Designing a nanobody against archaeal YciH

The target is the stress response translation initiation inhibitor YciH, from Archaea: MEMRRFGKPTTVVEGLKMSERDLHELARKMKKGLAAGGTVKDGIILLQGDHRENAAKILVESGFSQGSIEIL

The starting nanobody, numbered sequentially rather than by an antibody scheme: EVQLVESGGGLVQAGGSLRLFCAASGFSISDYSMAWLRQAPGKRREWVAYISPGGATLYADSVRDRFTISRDNAKNTVSLQMNSLKPEDTAIYFCAARAKRSGSNIFLLDYFDHWGQGTQVTVSS

The predicted pose of the binder on its target:
Amino acid sequence: MEMRRFGKPTTVVEGLKMSERDLHELARKMKKGLAAGGTVKDGIILLQGDHRENAAKILVESGFSQGSIEIL
Amino acid sequence: EVQLVESGGGLVQAGGSLRLFCAASGFSISDYSMAWLRQAPGKRREWVAYISPGGATLYADSVRDRFTISRDNAKNTVSLQMNSLKPEDTAIYFCAARAKRSGSNIFLLDYFDHWGQGTQVTVSS
């Protein structure tokens, strides 16, 4: 049985191999580009709302290959 | 066989405390993010608490400062200490696990690979 997601969605971006400074800059770019609240904690970017596809686009625009990004 | 089994649920008066346990078998939680979610009757499941493989914790606003998630990698267990319980905390509580993947992963916070069957917590007024 697959459990449905409930409550306010939060997008998680993890597995990024970059400095904490660069990660905060990327998170700032995502928050601005998606008009979304968010934060960085322990190497993870959290974004308020379901921004999975648009966050992936921002990663590609920032130099990540599509093949290195998995949307779950 | 991968399995998560919750225990420690029960009936408690408002203001009381309970401690839930989740025992994992068939895999080591050391490389997993672990979480507790809950579902009240007639309501949607909601995320409650999360703990990363490195021990970083996140909590839903409704339970912050009252609930504490912990992991014990040596015993392969996760626990949820629930204090100052309210009738609104009445729900089936599920343990869930998500493997840390090596690449860049984008997912919703309540996405998990493995789920337990749940344990009932009932808080009477």

All structures and binding effects described here are computed, and none has been measured.

Problem: What does S104I, in the binder's CDR3, do to the starting design?

Solution: It is predicted to strengthen binding greatly. Serine offers only backbone hydrogen bonds to target S68 and E70. Isoleucine keeps these and adds packing against target L16, F64 and I69, although binder I106 loses touch with target L59. Covering this hydrophobic patch probably explains the gain, and this becomes the working design.

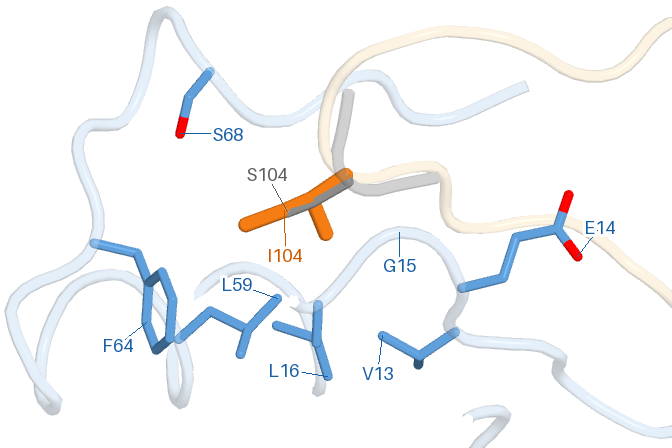
S104I, with the old side chain in gray, the new in orange, and target residues including L16, L59 and F64 in blue. Each close-up shows one of several predicted models, with close polar atoms joined by dashes; the text follows the consensus of the predictions, so the two can differ.

Problem: How does the working design respond to S102P, also in CDR3?

Solution: Predicted affinity stays about the same. Neither residue holds a steady contact with the target, and the loop appears to tolerate proline's restricted backbone without profiting from it. The binder keeps S102.

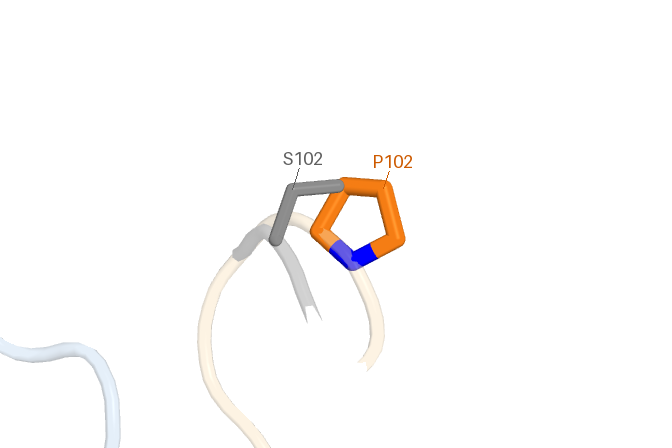
S102P, with no target residue near enough to draw.

Problem: What follows when L109I moves a side-chain branch in CDR3?

Solution: The modelled interaction hardly changes. Both isomers form a backbone hydrogen bond with target T10 and rest against T10 and V12, so this strand seems to accept either shape. The edit is not kept.

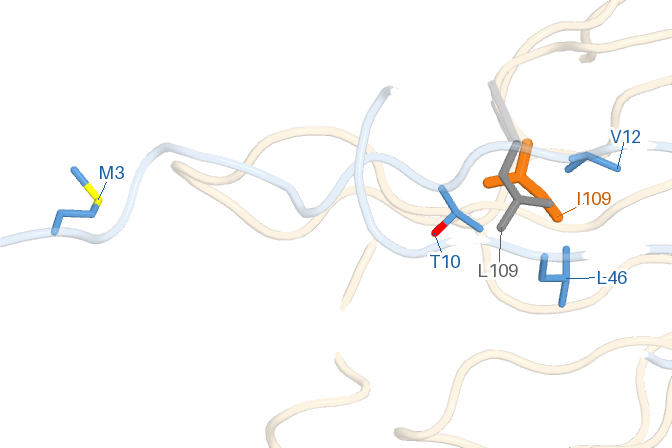
L109I beside target M3, T10, V12 and L46.

Problem: What happens when L108E puts an acid into CDR3?

Solution: The design comes out far behind in the prediction. Leucine lies against target D50 and R52, whereas the glutamate variant cannot be placed on the target with confidence, leaving no reliable contacts to compare. Lost nonpolar packing and repulsion from D50 are plausible causes, despite the nearby arginine. Leucine stays.

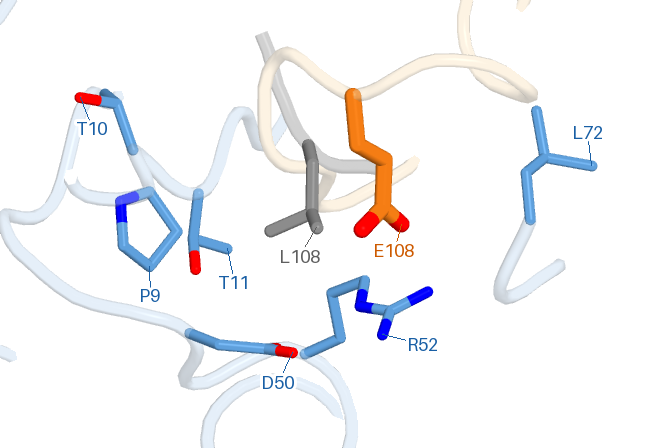
L108E laid onto the working design's pose, near target residues including D50 and R52.

Problem: How does T57R, which adds a positive charge to CDR2, fare?

Solution: It comes out about level in the prediction. Threonine's backbone hydrogen bond to target K41 gives way to a glancing contact with D42. Elsewhere, binder R45 gains a backbone hydrogen bond to target R5, and binder R45 and D110 meet target F6. These shifts bring no net benefit, so threonine remains.

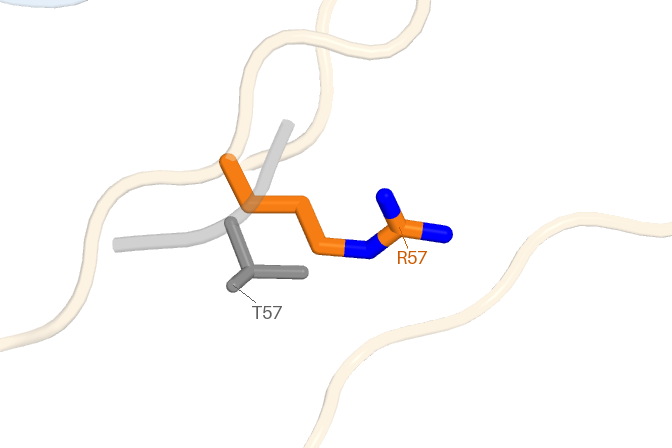
T57R, with no target residue within drawing distance.

Problem: What about the neutral T57Q at the same site?

Solution: Predicted binding is again essentially unchanged. Glutamine also gives up the bond to target K41 and only grazes D42, suggesting that little depends on this side chain. The edit is set aside.

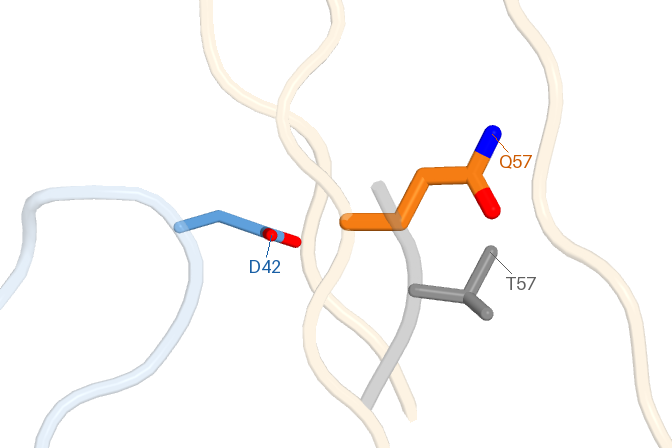
T57Q next to target D42.

Problem: What is the effect of N105V in CDR3?

Solution: The complex is predicted to be about as stable as before. Valine preserves the backbone hydrogen bond with target E14 and adds packing against E14 and L72, while binder R101 gains a salt bridge to target E70. Extra contacts need not mean a better design, and asparagine is retained.

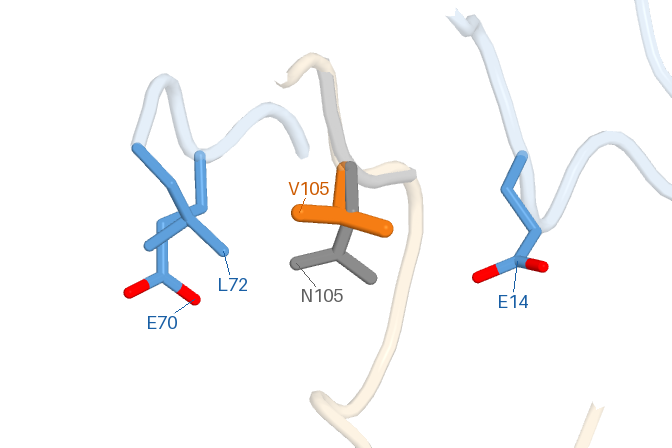
N105V among target E14, E70 and L72.

Problem: Where does I106L, another CDR3 edit, leave the design?

Solution: Predicted affinity holds roughly steady. Both residues nestle against target V13, R52, A55 and A56 and make backbone hydrogen bonds with E70 and L72. Leucine trades target I69 for L59, apparently an even exchange of nonpolar contact. The working design keeps I106.

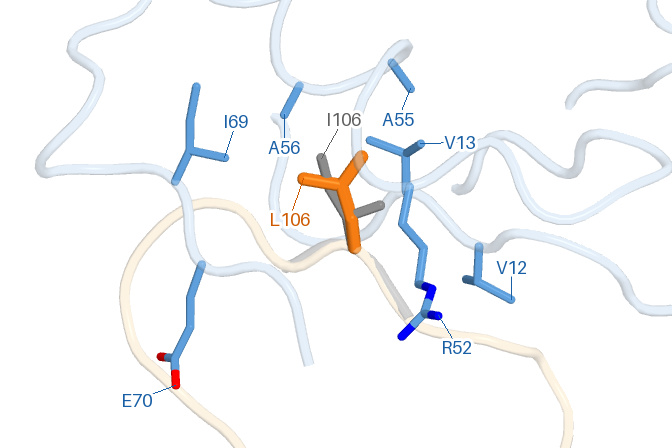
I106L with target residues including V13, R52, A55, A56 and I69.

Problem: What does A56H do in the binder's CDR2?

Solution: It makes little difference to the modelled interaction. Histidine leans on target D42 just as alanine does, so the larger ring finds no new partner. Binder R44 picks up a contact with target G7, but the edit is not carried forward.

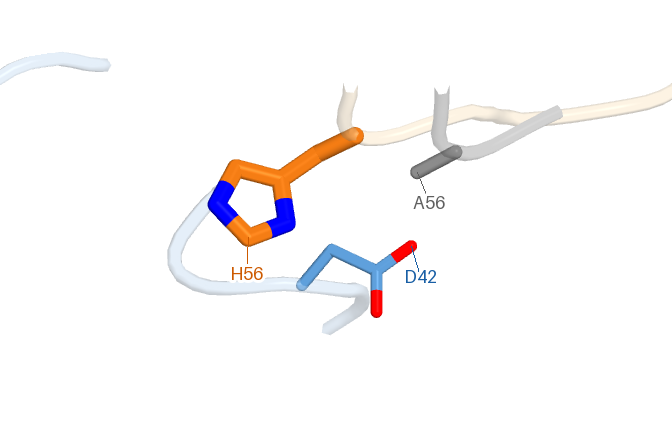
Binder edit A56H beside target D42.

Problem: What comes of S52N in the binder's CDR2?

Solution: Predicted affinity is higher. Serine hydrogen-bonds to target D42, while asparagine bonds to target E14 instead. Binder L58 also gains packing against target I44, and binder R45 against target F6. The longer amide may reach a better-placed partner and help seat the loop. S52N joins S104I in the working design.

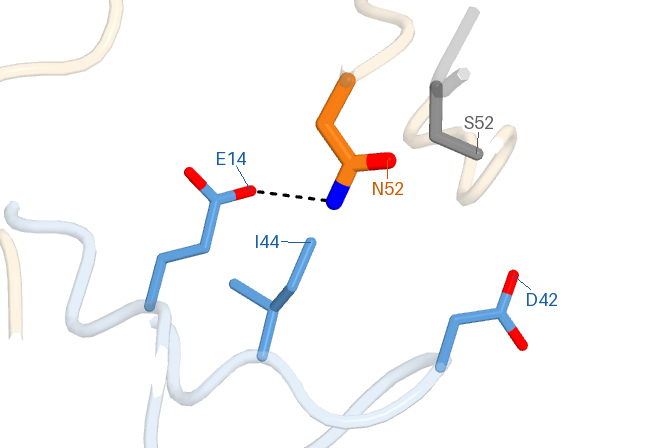
S52N with target E14, D42 and I44.

Problem: How does adding a hydroxyl to CDR3 through F112Y play out?

Solution: The edit is predicted to stabilize the complex. Neither ring touches the target consistently. Elsewhere, binder Y111 loses its contact with target L72, and binder R64 comes near the similarly charged target K41. These contacts do not explain the gain. Y112 enters the working design.

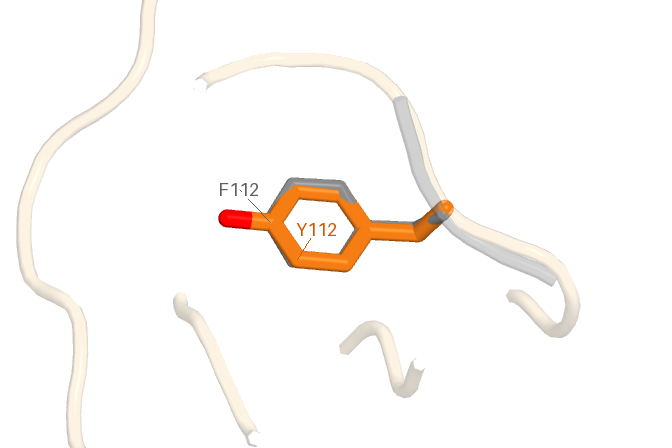
F112Y, with no target residue close enough to show.

Problem: What results from L58M in CDR2?

Solution: The modelled interaction gets much weaker. Methionine meets the same target residues as leucine, K41, I44 and L46, but binder T57 loses a backbone hydrogen bond to target D42. Branched leucine may hold this stretch in place better than flexible methionine can. L58 is kept.

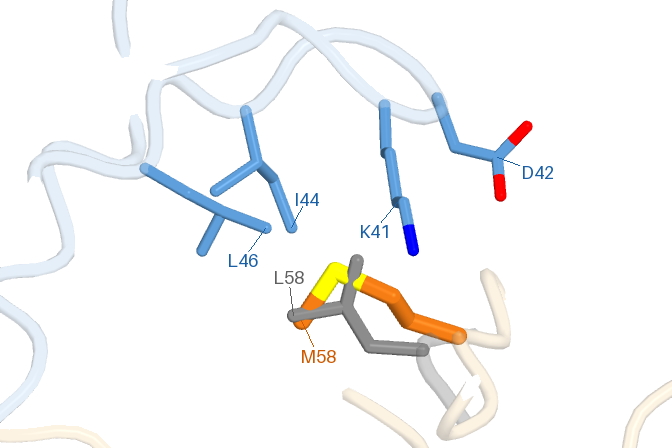
L58M against target K41, D42, I44 and L46.

Problem: What happens when N105Y brings a ring into CDR3?

Solution: Predicted affinity is far lower. Tyrosine keeps the backbone bond to target E14 and adds packing and a further hydrogen bond there. However, the contact asparagine now makes with target L72 disappears, as does that of binder I104 with target L59. Since valine is tolerated in an earlier design, bulk is the likelier problem. The edit is dropped.

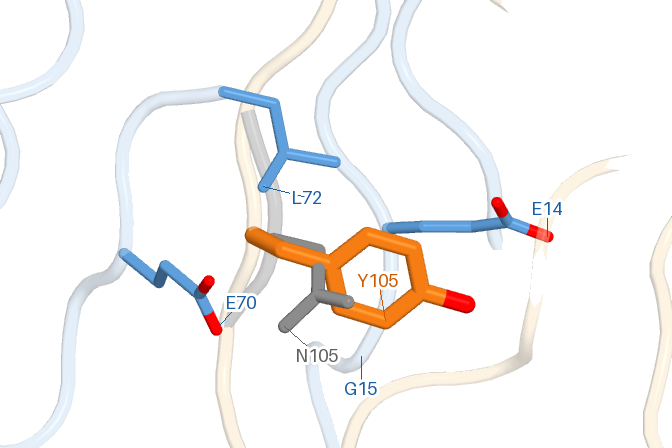
N105Y near target E14, G15, E70 and L72.

Problem: How does S33G, in CDR1, affect the design?

Solution: The prediction puts the two designs about even. Serine only brushes target E14, and glycine has no lasting contact, so there seems to be little to lose. Serine stays.

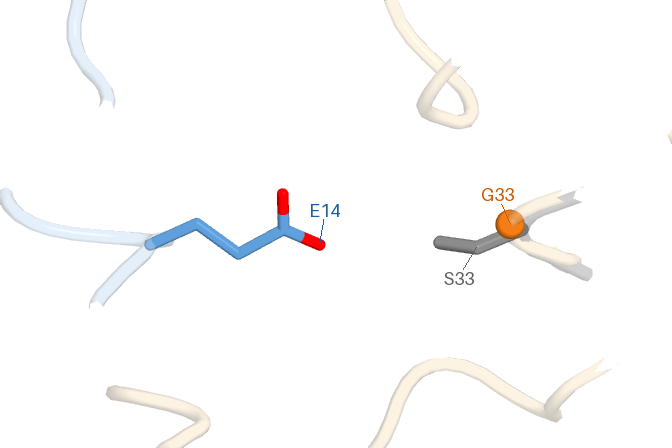
S33G beside target E14.

Problem: What does I104Y do in CDR3?

Solution: It is predicted to destabilize the complex severely. Tyrosine retains the backbone bonds to target S68 and E70 and still touches L16 and F64, but it exchanges target L59 and I69 for G15 and S68. The large, polar-tipped ring probably fits the hydrophobic patch less well than compact isoleucine, which remains.

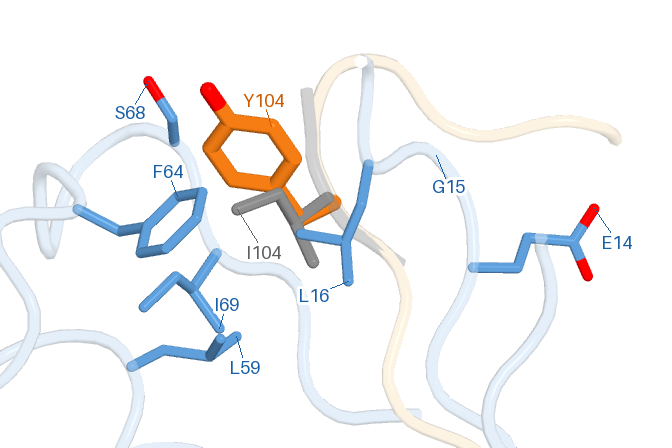
I104Y with target residues including G15, L16, L59, F64 and I69.

Problem: What follows from N52G in the binder's CDR2?

Solution: This design comes out behind in the prediction. Asparagine's hydrogen bond to target E14 dwindles to a faint contact, and binder F107 also stops packing against E14. A new contact between binder A56 and target I44 apparently cannot compensate. The result suggests that the amide is useful, and N52 is retained.

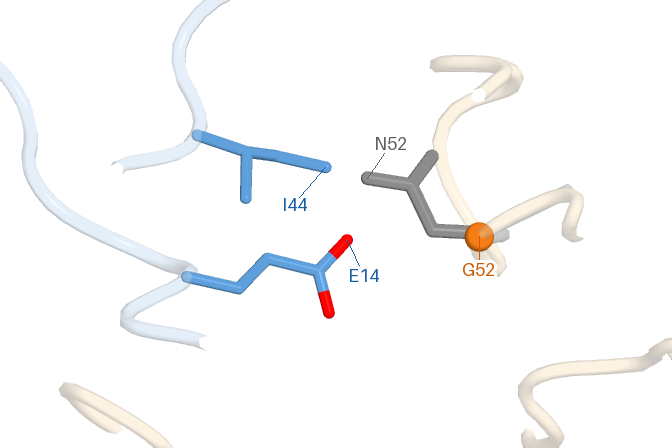
N52G near target E14 and I44.

Problem: How does the design fare with F107W in CDR3?

Solution: The edit is predicted to weaken binding. Both rings contact target V12 and L72 and keep the backbone bond to V12, but tryptophan hydrogen-bonds to target E14 where phenylalanine packs against it. E14 also gains packing from binder Y50 and a salt bridge from binder R98. The contacts give no clear reason for the loss, though the larger ring may fit less snugly. Phenylalanine stays.

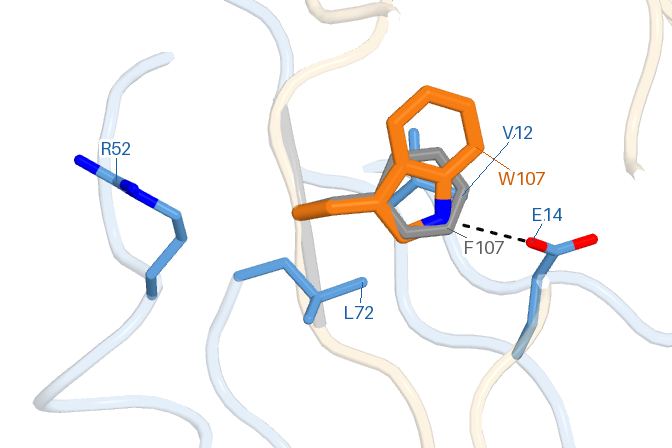
F107W among target V12, E14, R52 and L72.

Problem: And how does F107M fare at that position?

Solution: Predicted affinity is much lower. Methionine keeps the backbone bond and the packing with target V12 and L72, but loses E14. Binder I104 also parts from target L59, and binder N105 from target L72. Taken with tryptophan, this suggests that a rigid ring of phenylalanine's size best supports the loop. The edit is not adopted.

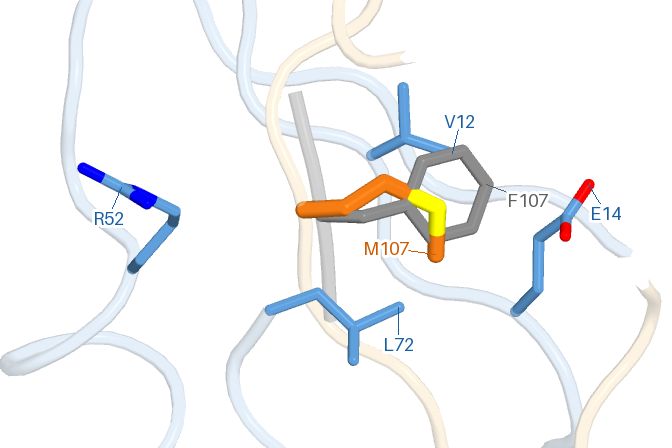
F107M among target V12, E14, R52 and L72.

Problem: What happens when I104S restores the starting residue in CDR3?

Solution: The modelled interaction becomes far weaker. The backbone bonds to target S68 and E70 survive, but packing against target L16, L59, F64 and I69 vanishes. Backbone pairing alone seems unable to replace a well-fitted nonpolar side chain, and I104 is kept.

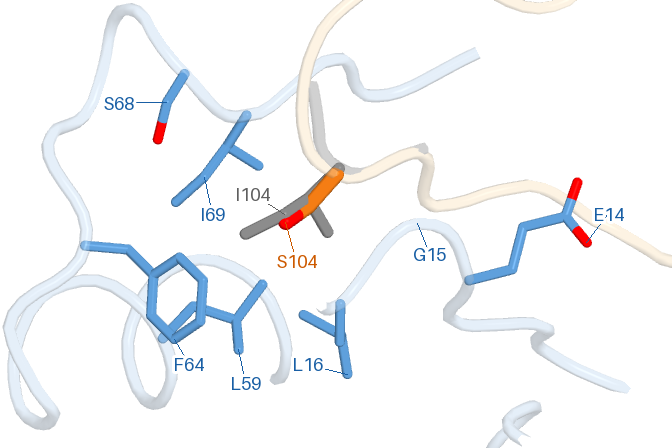
I104S with target residues including L16, L59, F64 and I69.

The best design overall carries S52N, S104I and F112Y, and it comes out far ahead of the start in the prediction, with a confidently modelled interface.

Its sequence is: EVQLVESGGGLVQAGGSLRLFCAASGFSISDYSMAWLRQAPGKRREWVAYINPGGATLYADSVRDRFTISRDNAKNTVSLQMNSLKPEDTAIYFCAARAKRSGINIFLLDYYDHWGQGTQVTVSS

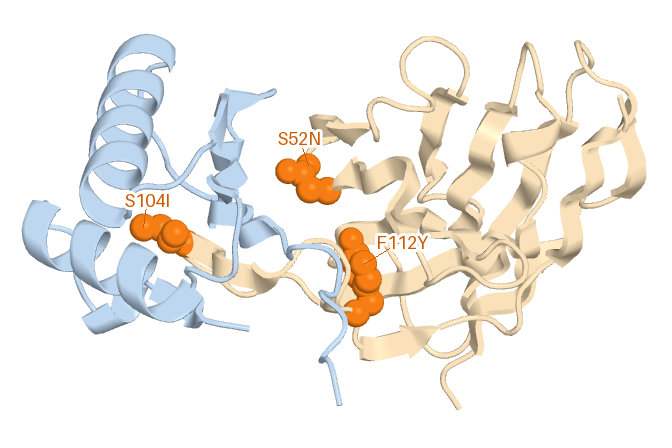
The whole final complex, with the target in pale blue, the binder in pale orange and the side chains that differ from the start as orange spheres.

Against this target, the predictions favor a CDR3 whose backbone, within positions 104 to 109, pairs with target T10, V12 and E14 and with S68, E70 and L72, while its side chains supply close nonpolar packing. Binder position 104 does best with isoleucine against target L16, L59, F64 and I69. Position 107 prefers phenylalanine over target V12, E14 and L72, and position 108 favors leucine beside target D50 and R52. Either leucine or isoleucine serves at binder positions 106 and 109, and a modest side chain such as asparagine or valine suits 105.

In CDR2, the predictions favor asparagine at 52, hydrogen-bonding to target E14, and leucine at 58, against target K41, I44 and L46. They also prefer tyrosine at binder position 112, for reasons the contacts do not reveal, and are indifferent to the edits tried at binder positions 33, 56, 57 and 102. They argue against serine or tyrosine at 104, tyrosine at 105, tryptophan or methionine at 107, glutamate at 108, glycine at 52 and methionine at 58. At these binder positions, a side chain that fits appears to count for more than added size or extra contacts.